# Nanobody variants against a Mesorhizobium DUF2285 protein

The target was a DUF2285 domain-containing protein from an unclassified Mesorhizobium.

Target sequence (possibly one domain of the protein): MEEEAWIDNETPELAEVTPYDVAHFQTYAVLLMSEAMGLDWRKVARAILNIDAERQPERARRAWTSHLARARWLATSGCGQLQSDRLQ

Starting nanobody, numbered sequentially like the target: QVQLVESGGGVVQPGRSLRLSCAASGFEAFLYWMGWYRQAPGKQRELVAYIGRFSFSIRYADSVKGRFTISRDNSKNTMYLQMNSLKPEDTAVYYCARPLTYNGPVDYWGQGTQVTVSS

Folding the sequences together gives this model.
């Protein structure tokens, strides 16, 4: 997608890859890289999710937590493997 | 505090090259879309090139494709624009920018660096 998709406050918690996930694959990749680098979650929320943690701390934390969890699921189980859901 | 400082502008003859630098401070530039824009006298500011987070995406205006190359050195927190085969129509003030989102309004601008291509 040429334009960056909007960021929901929380990702869907579904066993299958969703249209939201497809629109945000690069977002998920960037989140995983930022976690591996040990970057401050507040900086990540601002840069990657466009949420200011000082102004909206609960929104920023919720969005960061859920998108990172979704990114991890996609990296381990979500790439076409529905049966591995129960292990997460 | 966020700062963007451009350098590398100058006066050159057509067909020559210049490399612009944008030194960023106050944020990790590799986490953001960053762009080069330019404004010629009497014209609106226009996009020249974008580089995405972790350099995953690179985009060019049609008028500069094949001649200009955007790049990033994360260890120096610096973005570059290599401008080859310069033409008089490339004459403009060139600005480093951090847009809020891809193809969205700009959050921060640099002060600009003049590029003049004349025979």
């Amino acid at each position: 997608m040429e334009e960056e998709a909007w960021i929901d406050n929380e990702t869907p918690e579904l066993a299958e890859v969703t249209p939201y996930d497809v629109a945000h694959f690069q977002t998920y990749a960037v989140l995983l890289m930022s976690e591996a680098m040990g970057l401050d979650w507040r900086k990540v929320a601002r840069a990657i999710l466009n949420i200011d943690a000082e102004r909206q701390p609960e929104r920023a934390r919720r969005a960061w937590t859920s998108h990172l969890a979704r990114a991890r699921w996609l990296a381990t189980s979500g790439c076409g493997q529905l049966q591995s859901d129960r292990l997460q | 505090q966020v700062q963007l400082v451009e350098s590398g502008g100058g006066v050159v003859q057509p067909g020559r090259s210049l490399r612009l630098s944008c030194a960023a401070s106050g944020f990790e530039a590799f986490l953001y879309w960053m762009g080069w824009y330019r404004q010629a006298p009497g014209k609106q500011r226009e996009l020249v090139a974008y580089i995405g987070r972790f350099s995953f995406s690179i985009r060019y205006a049609d008028s500069v494709k094949g001649r200009f190359t955007i790049s990033r050195d994360n260890s120096k927190n610096t973005m570059y624009l290599q401008m080859n085969s310069l033409k008089p129509e490339d004459t403009a003030v060139y600005y480093c920018a951090r847009p809020l989102t891809y193809n969205g309004p700009v959050d921060y601008w640099g002060q600009g660096t003049q590029v003049t291509v004349s025979s």

All structures and changes in binding described here were predicted by computation, and none was confirmed by measurement.

## 1. Phe54Tyr

The predicted effect of the binder mutation Phe54Tyr was neutral for binding. Phe54, in CDR2, lay against target Val30, Met33 and Met37. Tyrosine kept these hydrophobic contacts and added a hydrogen bond to target Ser34, which may only have repaid the cost of removing water from the hydroxyl. The starting design remained the best design so far.

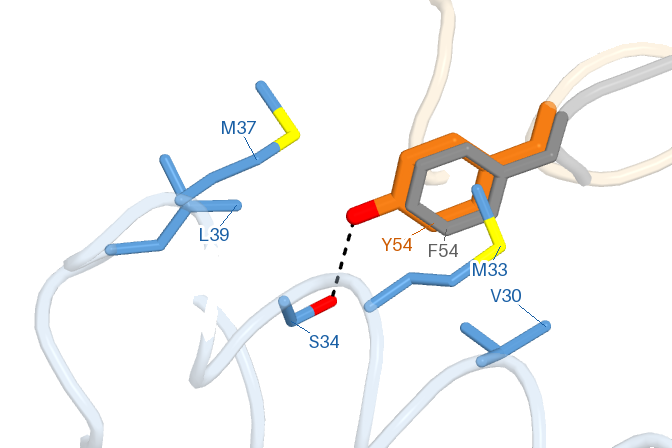
Phe54Tyr, with the old side chain in gray, the new one in orange, and target Val30, Met33, Ser34, Met37 and Leu39 in blue. In every panel, a dashed line is a polar contact in that particular model; only those that persist from model to model count as bonds in the text.

## 2. Arg59His

With Arg59His in place, the binder was predicted to match the best design so far. Neither arginine nor histidine at this CDR2 position made a lasting contact with the target, which probably explains why the long, positive side chain was dispensable. The mutation was not kept.

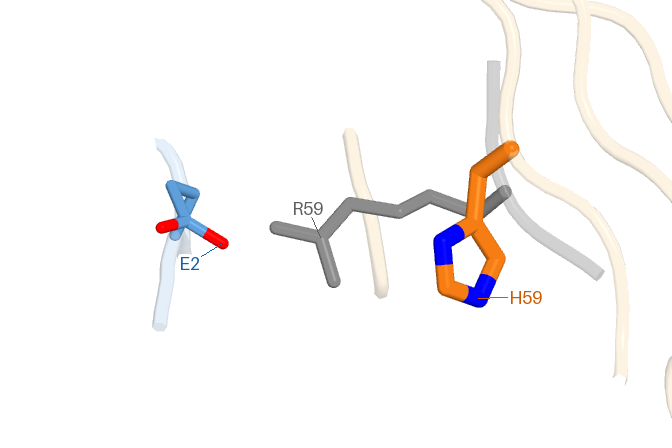
Arg59His, shown with target Glu2.

## 3. Phe30Glu

When Phe30Glu was made, binding was expected to be poorer than for the best design so far. Phe30, in CDR1, had rested on target Met37 and Leu39, whereas the glutamate candidate could not be placed reliably. A carboxylate is plausibly a poor partner for these nonpolar side chains, and the candidate was dropped.

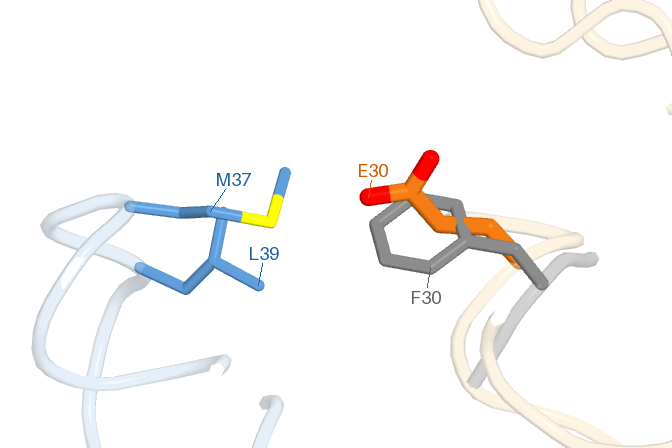
Phe30Glu, shown with target Met37 and Leu39.

## 4. Phe30Val

The Phe30Val candidate had increased predicted affinity relative to the best design so far. Valine only grazed target Met37 and Leu39, where the ring had made fuller contact, but neighboring binder Leu31 gained contacts with target Val44 and Ile48. A smaller nonpolar side chain may have let CDR1 settle closer to the target. Phe30Val was carried forward.

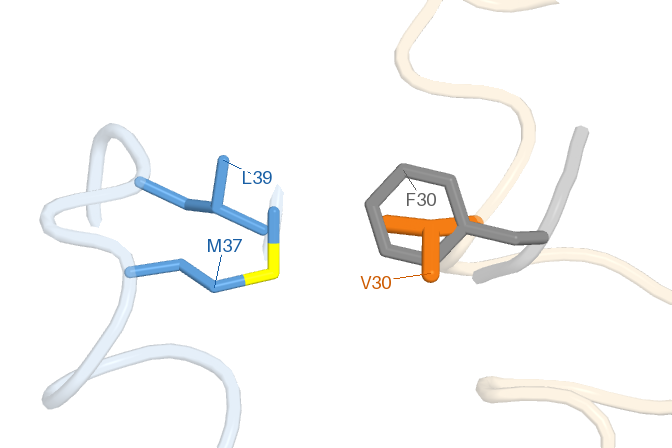
Phe30Val, shown with target Met37 and Leu39.

## 5. Arg53Trp

The computed effect of Arg53Trp was neutral against the best design so far. Arg53, in CDR2, touched target Val30 and Ile48 and hydrogen-bonded to the backbone of target Ala47. Tryptophan lost that bond but kept the nonpolar contacts and reached target Gln26, which also gained a hydrogen bond from binder Ser57. The gains and the loss may have cancelled, and Arg53 stayed.

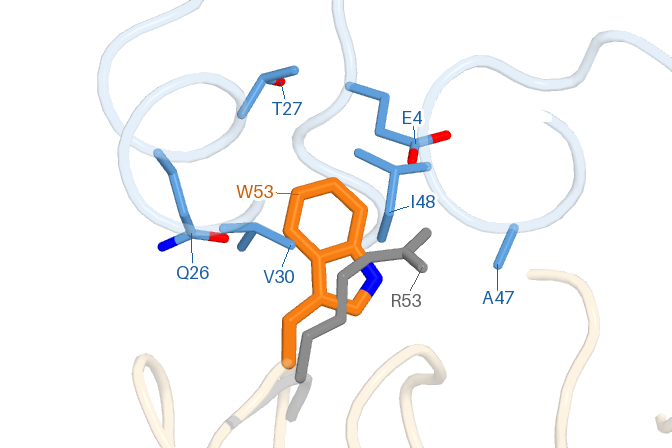
Arg53Trp, shown with target residues including Gln26, Val30, Ala47 and Ile48.

## 6. Glu28Ser

With Glu28Ser in place, the binder was predicted to underperform the best design so far. Glu28, in CDR1, had formed a salt bridge with target Lys43 and leaned on target Leu39. The short, uncharged serine scarcely reached either, suggesting that the charge and length of glutamate were useful here. Glu28 was retained.

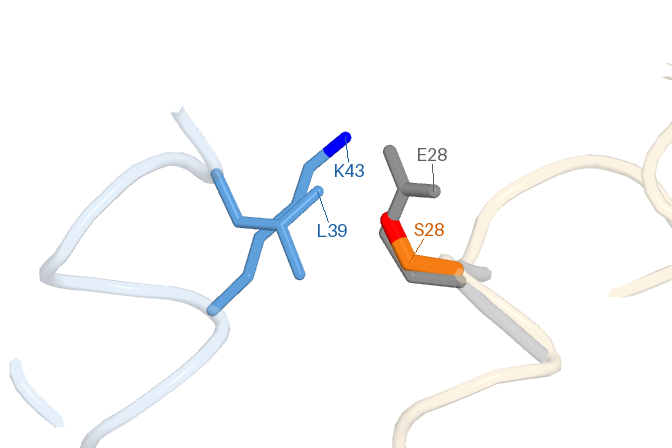
Glu28Ser, shown with target Leu39 and Lys43.

## 7. Phe56Tyr

Once Phe56Tyr was made, modelled binding was poorer than for the best design so far. Phe56, in CDR2, had covered target Gln26, Ala29, Val30 and Met33, while tyrosine only brushed Gln26 and Met33. The added hydroxyl may have been hard to accommodate on this largely nonpolar helical surface, displacing the ring. The mutation was set aside.

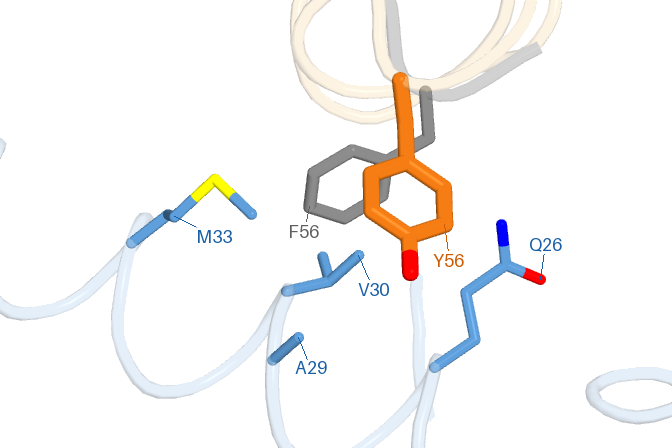
Phe56Tyr, shown with target Gln26, Ala29, Val30 and Met33.

## 8. Arg59Phe

The Arg59Phe candidate matched the best design so far in predicted affinity. Like arginine and histidine, phenylalanine found no stable partner on the target. Elsewhere, binder Glu28 gained packing against target Lys43, with no evident benefit. Arg59 was left in place.

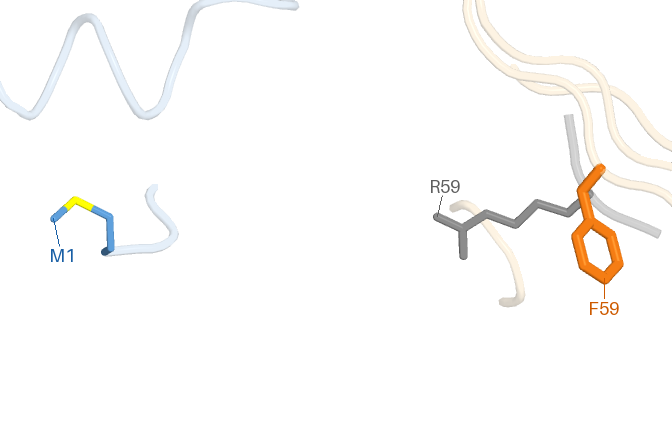
Arg59Phe, shown with target Met1.

## 9. Phe56Leu

The predicted effect of Phe56Leu was favorable for binding compared with the best design so far. Leucine kept the contact with target Met33 but gave up those with Gln26, Ala29 and Val30, so the contacts alone did not explain the gain. Taken with the tyrosine result, it suggested that a compact, nonpolar side chain fitted this helix more easily. Phe56Leu was carried forward alongside Phe30Val.

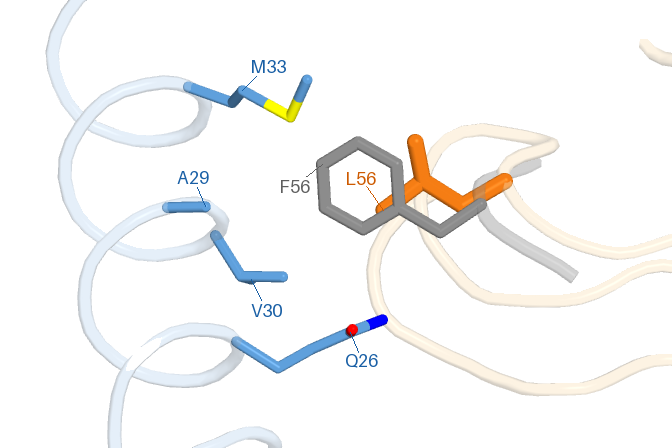
Phe56Leu, shown with target Gln26, Ala29, Val30 and Met33.

## 10. Val30Pro

With Val30Pro in place, the binder was computed to bind about as well as the best design so far. Binder Val30 had only skimmed target Met37 and Leu39, and proline made no persistent contact. This suggested that being small and uncharged mattered more here than touching the target. Valine stayed.

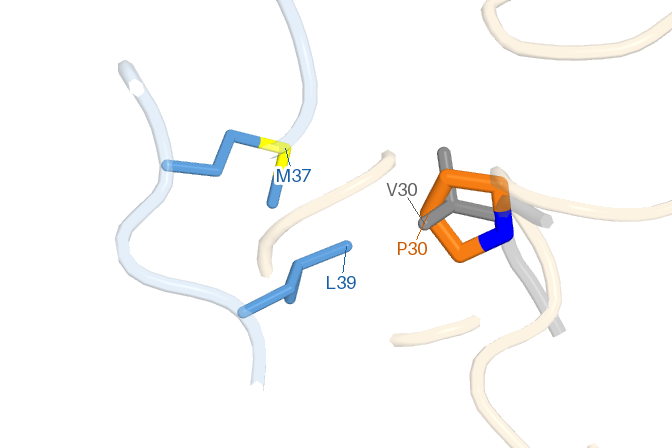
Val30Pro in the binder, shown with target Met37 and Leu39.

## 11. Leu31Asn

When Leu31Asn was made, binding was expected to be far poorer than for the best design so far. Leu31, in CDR1, had nestled among target Leu39, Val44, Ala47 and Ile48, and the asparagine candidate had no dependable bound arrangement. Asparagine is close to leucine in size but polar, so the loss of hydrophobic burial was the likely cause. Leu31 was kept.

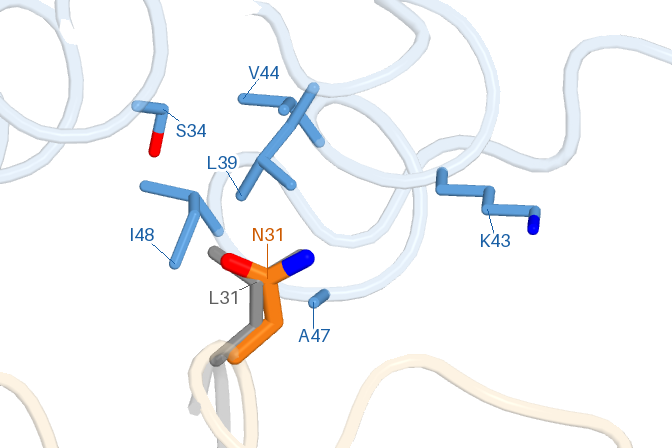
Leu31Asn laid onto the earlier design's pose, with target residues including Leu39, Val44, Ala47 and Ile48.

## 12. Leu31Tyr

The Leu31Tyr candidate had sharply decreased predicted affinity relative to the best design so far. Leucine's fit against target Leu39, Val44, Ala47 and Ile48 gave way to an uncertain placement. A long, rigid ring with a polar tip may have been more than this hydrophobic patch could accept. The candidate was discarded.

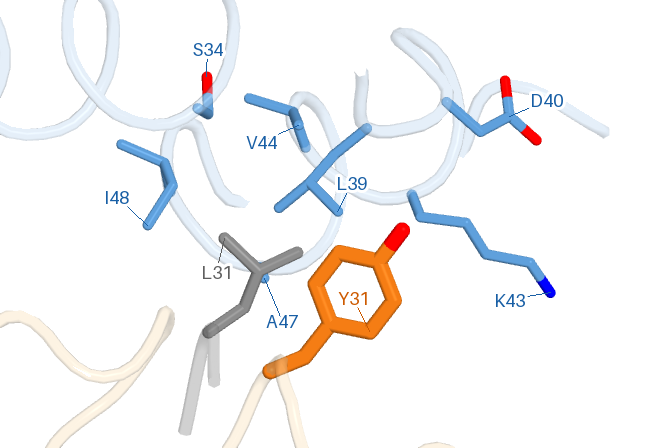
Leu31Tyr, shown with target residues including Leu39, Val44, Ala47 and Ile48.

## 13. Tyr32Glu

The modelled effect of Tyr32Glu was strongly unfavorable for binding against the best design so far. Tyr32, in CDR1, had lain over target Ala47. Glutamate instead formed a salt bridge with target Arg46, and binder Leu31 picked up a contact with target Lys43. The new charge pair apparently could not replace the ring's packing, and Tyr32 was retained.

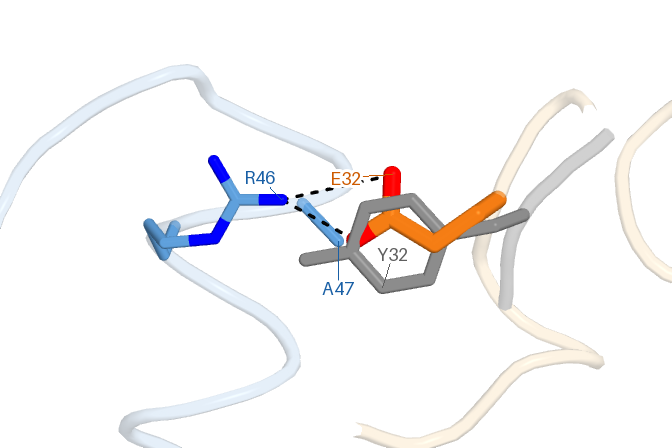
Tyr32Glu, shown with target Arg46 and Ala47.

## 14. Tyr32Met

With Tyr32Met in place, the binder was predicted to fall far short of the best design so far. Methionine made only glancing contact with target Ala47, which tyrosine had covered. Since both a charged and a flexible nonpolar replacement fared badly, the broad, flat shape of tyrosine probably mattered. The mutation was not adopted.

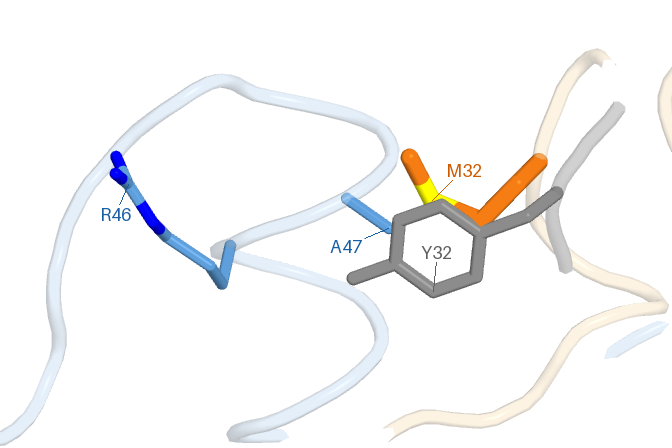
Tyr32Met, shown with target Arg46 and Ala47.

## 15. Trp33His

Once Trp33His was made, binding was expected to be better than for the best design so far. Neither side chain at this CDR1 position touched the target consistently, although binder Leu31 gained a contact with target Lys43. The smaller residue may have helped the loop settle, but that contact had also appeared with Tyr32Glu, so the cause remained unclear. Trp33His was carried forward with Phe30Val/Phe56Leu.

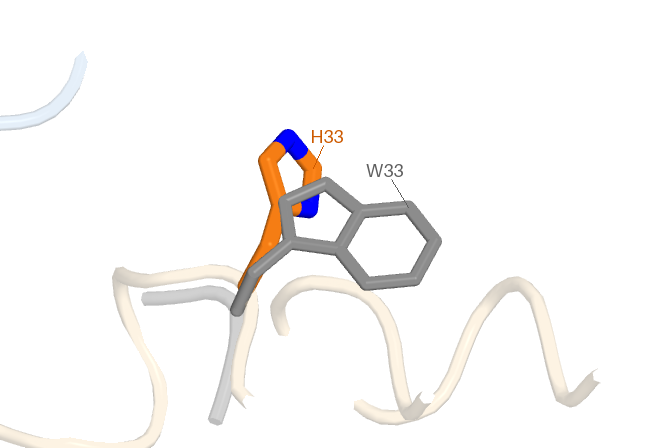
Trp33His, with no target residue near enough to be drawn.

## 16. Arg53Tyr

The predicted effect of Arg53Tyr was unfavorable for binding relative to the best design so far. Tyrosine kept the contacts with target Val30 and Ile48 and added packing and a hydrogen bond with target Gln26, while binder Asn74 reached target Met37. However, arginine's bond to the backbone of target Ala47 was gone. Tryptophan had lost that bond without penalty, so the contacts did not fully explain the result. Arg53 stayed.

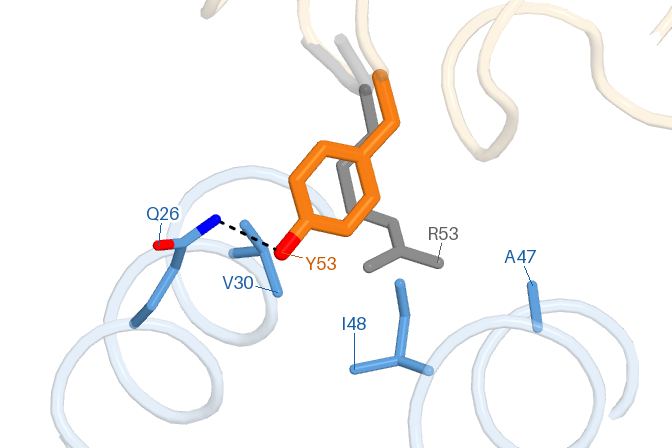
Arg53Tyr, shown with target Gln26, Val30, Ala47 and Ile48.

## 17. Leu31Tyr

With Leu31Tyr in place, this time alongside His33, the binder was predicted to underperform the best design so far by a wide margin. Leucine had contacted target Leu39, Lys43, Val44, Ala47 and Ile48, and the tyrosine candidate again could not be positioned with confidence. The smaller residue at binder position 33 had apparently made no room for the ring, and leucine was kept.

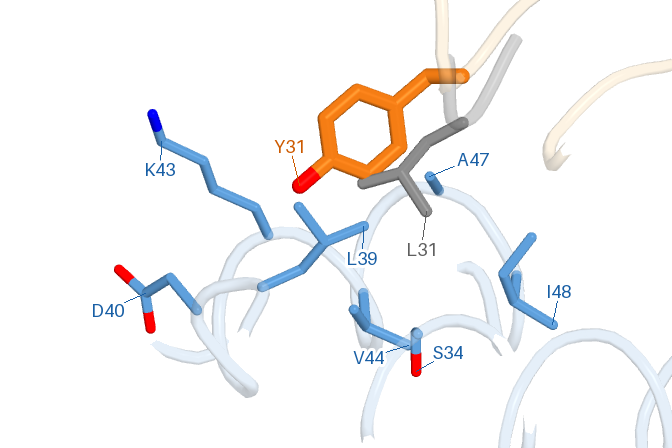
Leu31Tyr, shown with target residues including Leu39, Lys43, Val44, Ala47 and Ile48.

## 18. Leu31Phe

The Leu31Phe candidate had much lower computed affinity than the best design so far. No trustworthy binding geometry replaced leucine's contacts with target Leu39, Lys43, Val44, Ala47 and Ile48. Because phenylalanine is hydrophobic and lacks tyrosine's hydroxyl, the bulk or shape of the ring was the likely problem for both aromatics. The candidate was dropped.

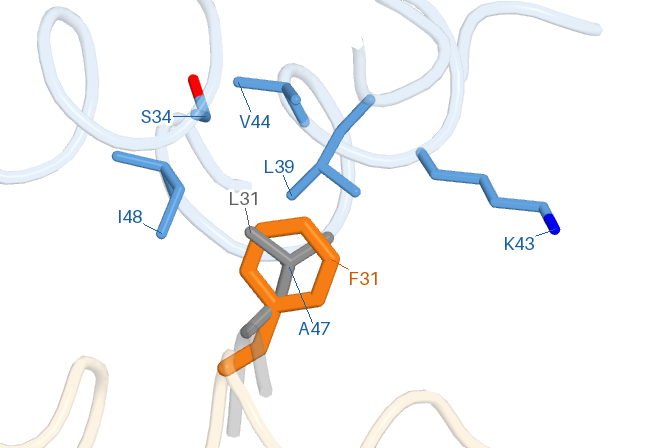
Leu31Phe, shown with target Ser34, Leu39, Lys43, Val44, Ala47 and Ile48.

## 19. Val30Tyr

When Val30Tyr was made in the binder, predicted binding was far poorer than for the best design so far. Tyrosine touched target Met37, as valine did by this stage, but binder Leu31 lost target Val44 and Ile48. Binder Arg98, in CDR3, also came near the like-charged target Arg46, as in the starting design. A large ring here seemed to undo the closer seating gained with Phe30Val, and valine was retained.

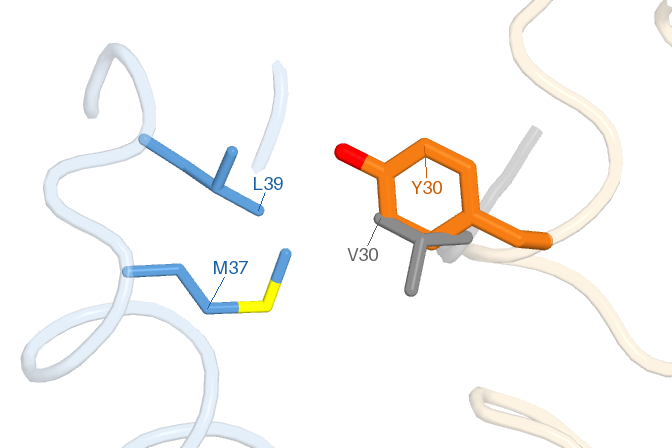
Val30Tyr in the binder, shown with target Met37 and Leu39.

## The best design overall

The best design was candidate 15, carrying Phe30Val/Trp33His/Phe56Leu. It was predicted to bind far better than the starting design, and its interface was modelled with confidence.

Final sequence: QVQLVESGGGVVQPGRSLRLSCAASGFEAVLYHMGWYRQAPGKQRELVAYIGRFSLSIRYADSVKGRFTISRDNSKNTMYLQMNSLKPEDTAVYYCARPLTYNGPVDYWGQGTQVTVSS

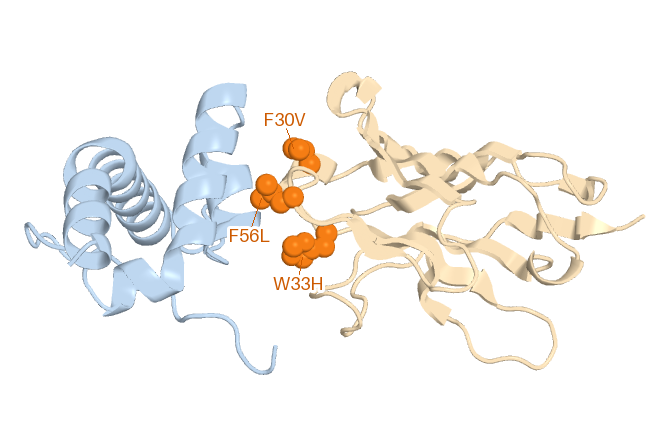
The whole final complex, with the target in pale blue, the binder in pale orange and the side chains of Phe30Val/Trp33His/Phe56Leu as orange spheres.

## What this target wants from a binder

The predictions favored a binder that used CDR1 and CDR2 to cover a mostly helical, largely hydrophobic surface. In CDR1, they favored leucine at position 31, set among target Leu39, Lys43, Val44, Ala47 and Ile48, with Tyr32 over target Ala47 and Glu28 paired with target Lys43. Binder position 30 did best with a small, uncharged residue, which appeared to let Leu31 seat fully. Histidine was preferred to tryptophan at position 33, probably for an indirect reason.

In CDR2, the predictions favored leucine at position 56 against target Met33. Phenylalanine and tyrosine served about equally at position 54, over target Val30, Met33 and Met37, as did arginine and tryptophan at position 53, beside target Val30 and Ile48. Binder position 59 was indifferent to the replacements tried.

The largest predicted losses came from asparagine or an aromatic at binder position 31, from replacing Tyr32, and from tyrosine at position 30. Glutamate or phenylalanine at 30, serine at 28 and tyrosine at 53 or 56 were also disfavored. Added hydrogen bonds or salt bridges were no guarantee of better predicted binding, and every mutation that improved it replaced a large aromatic side chain with a smaller one.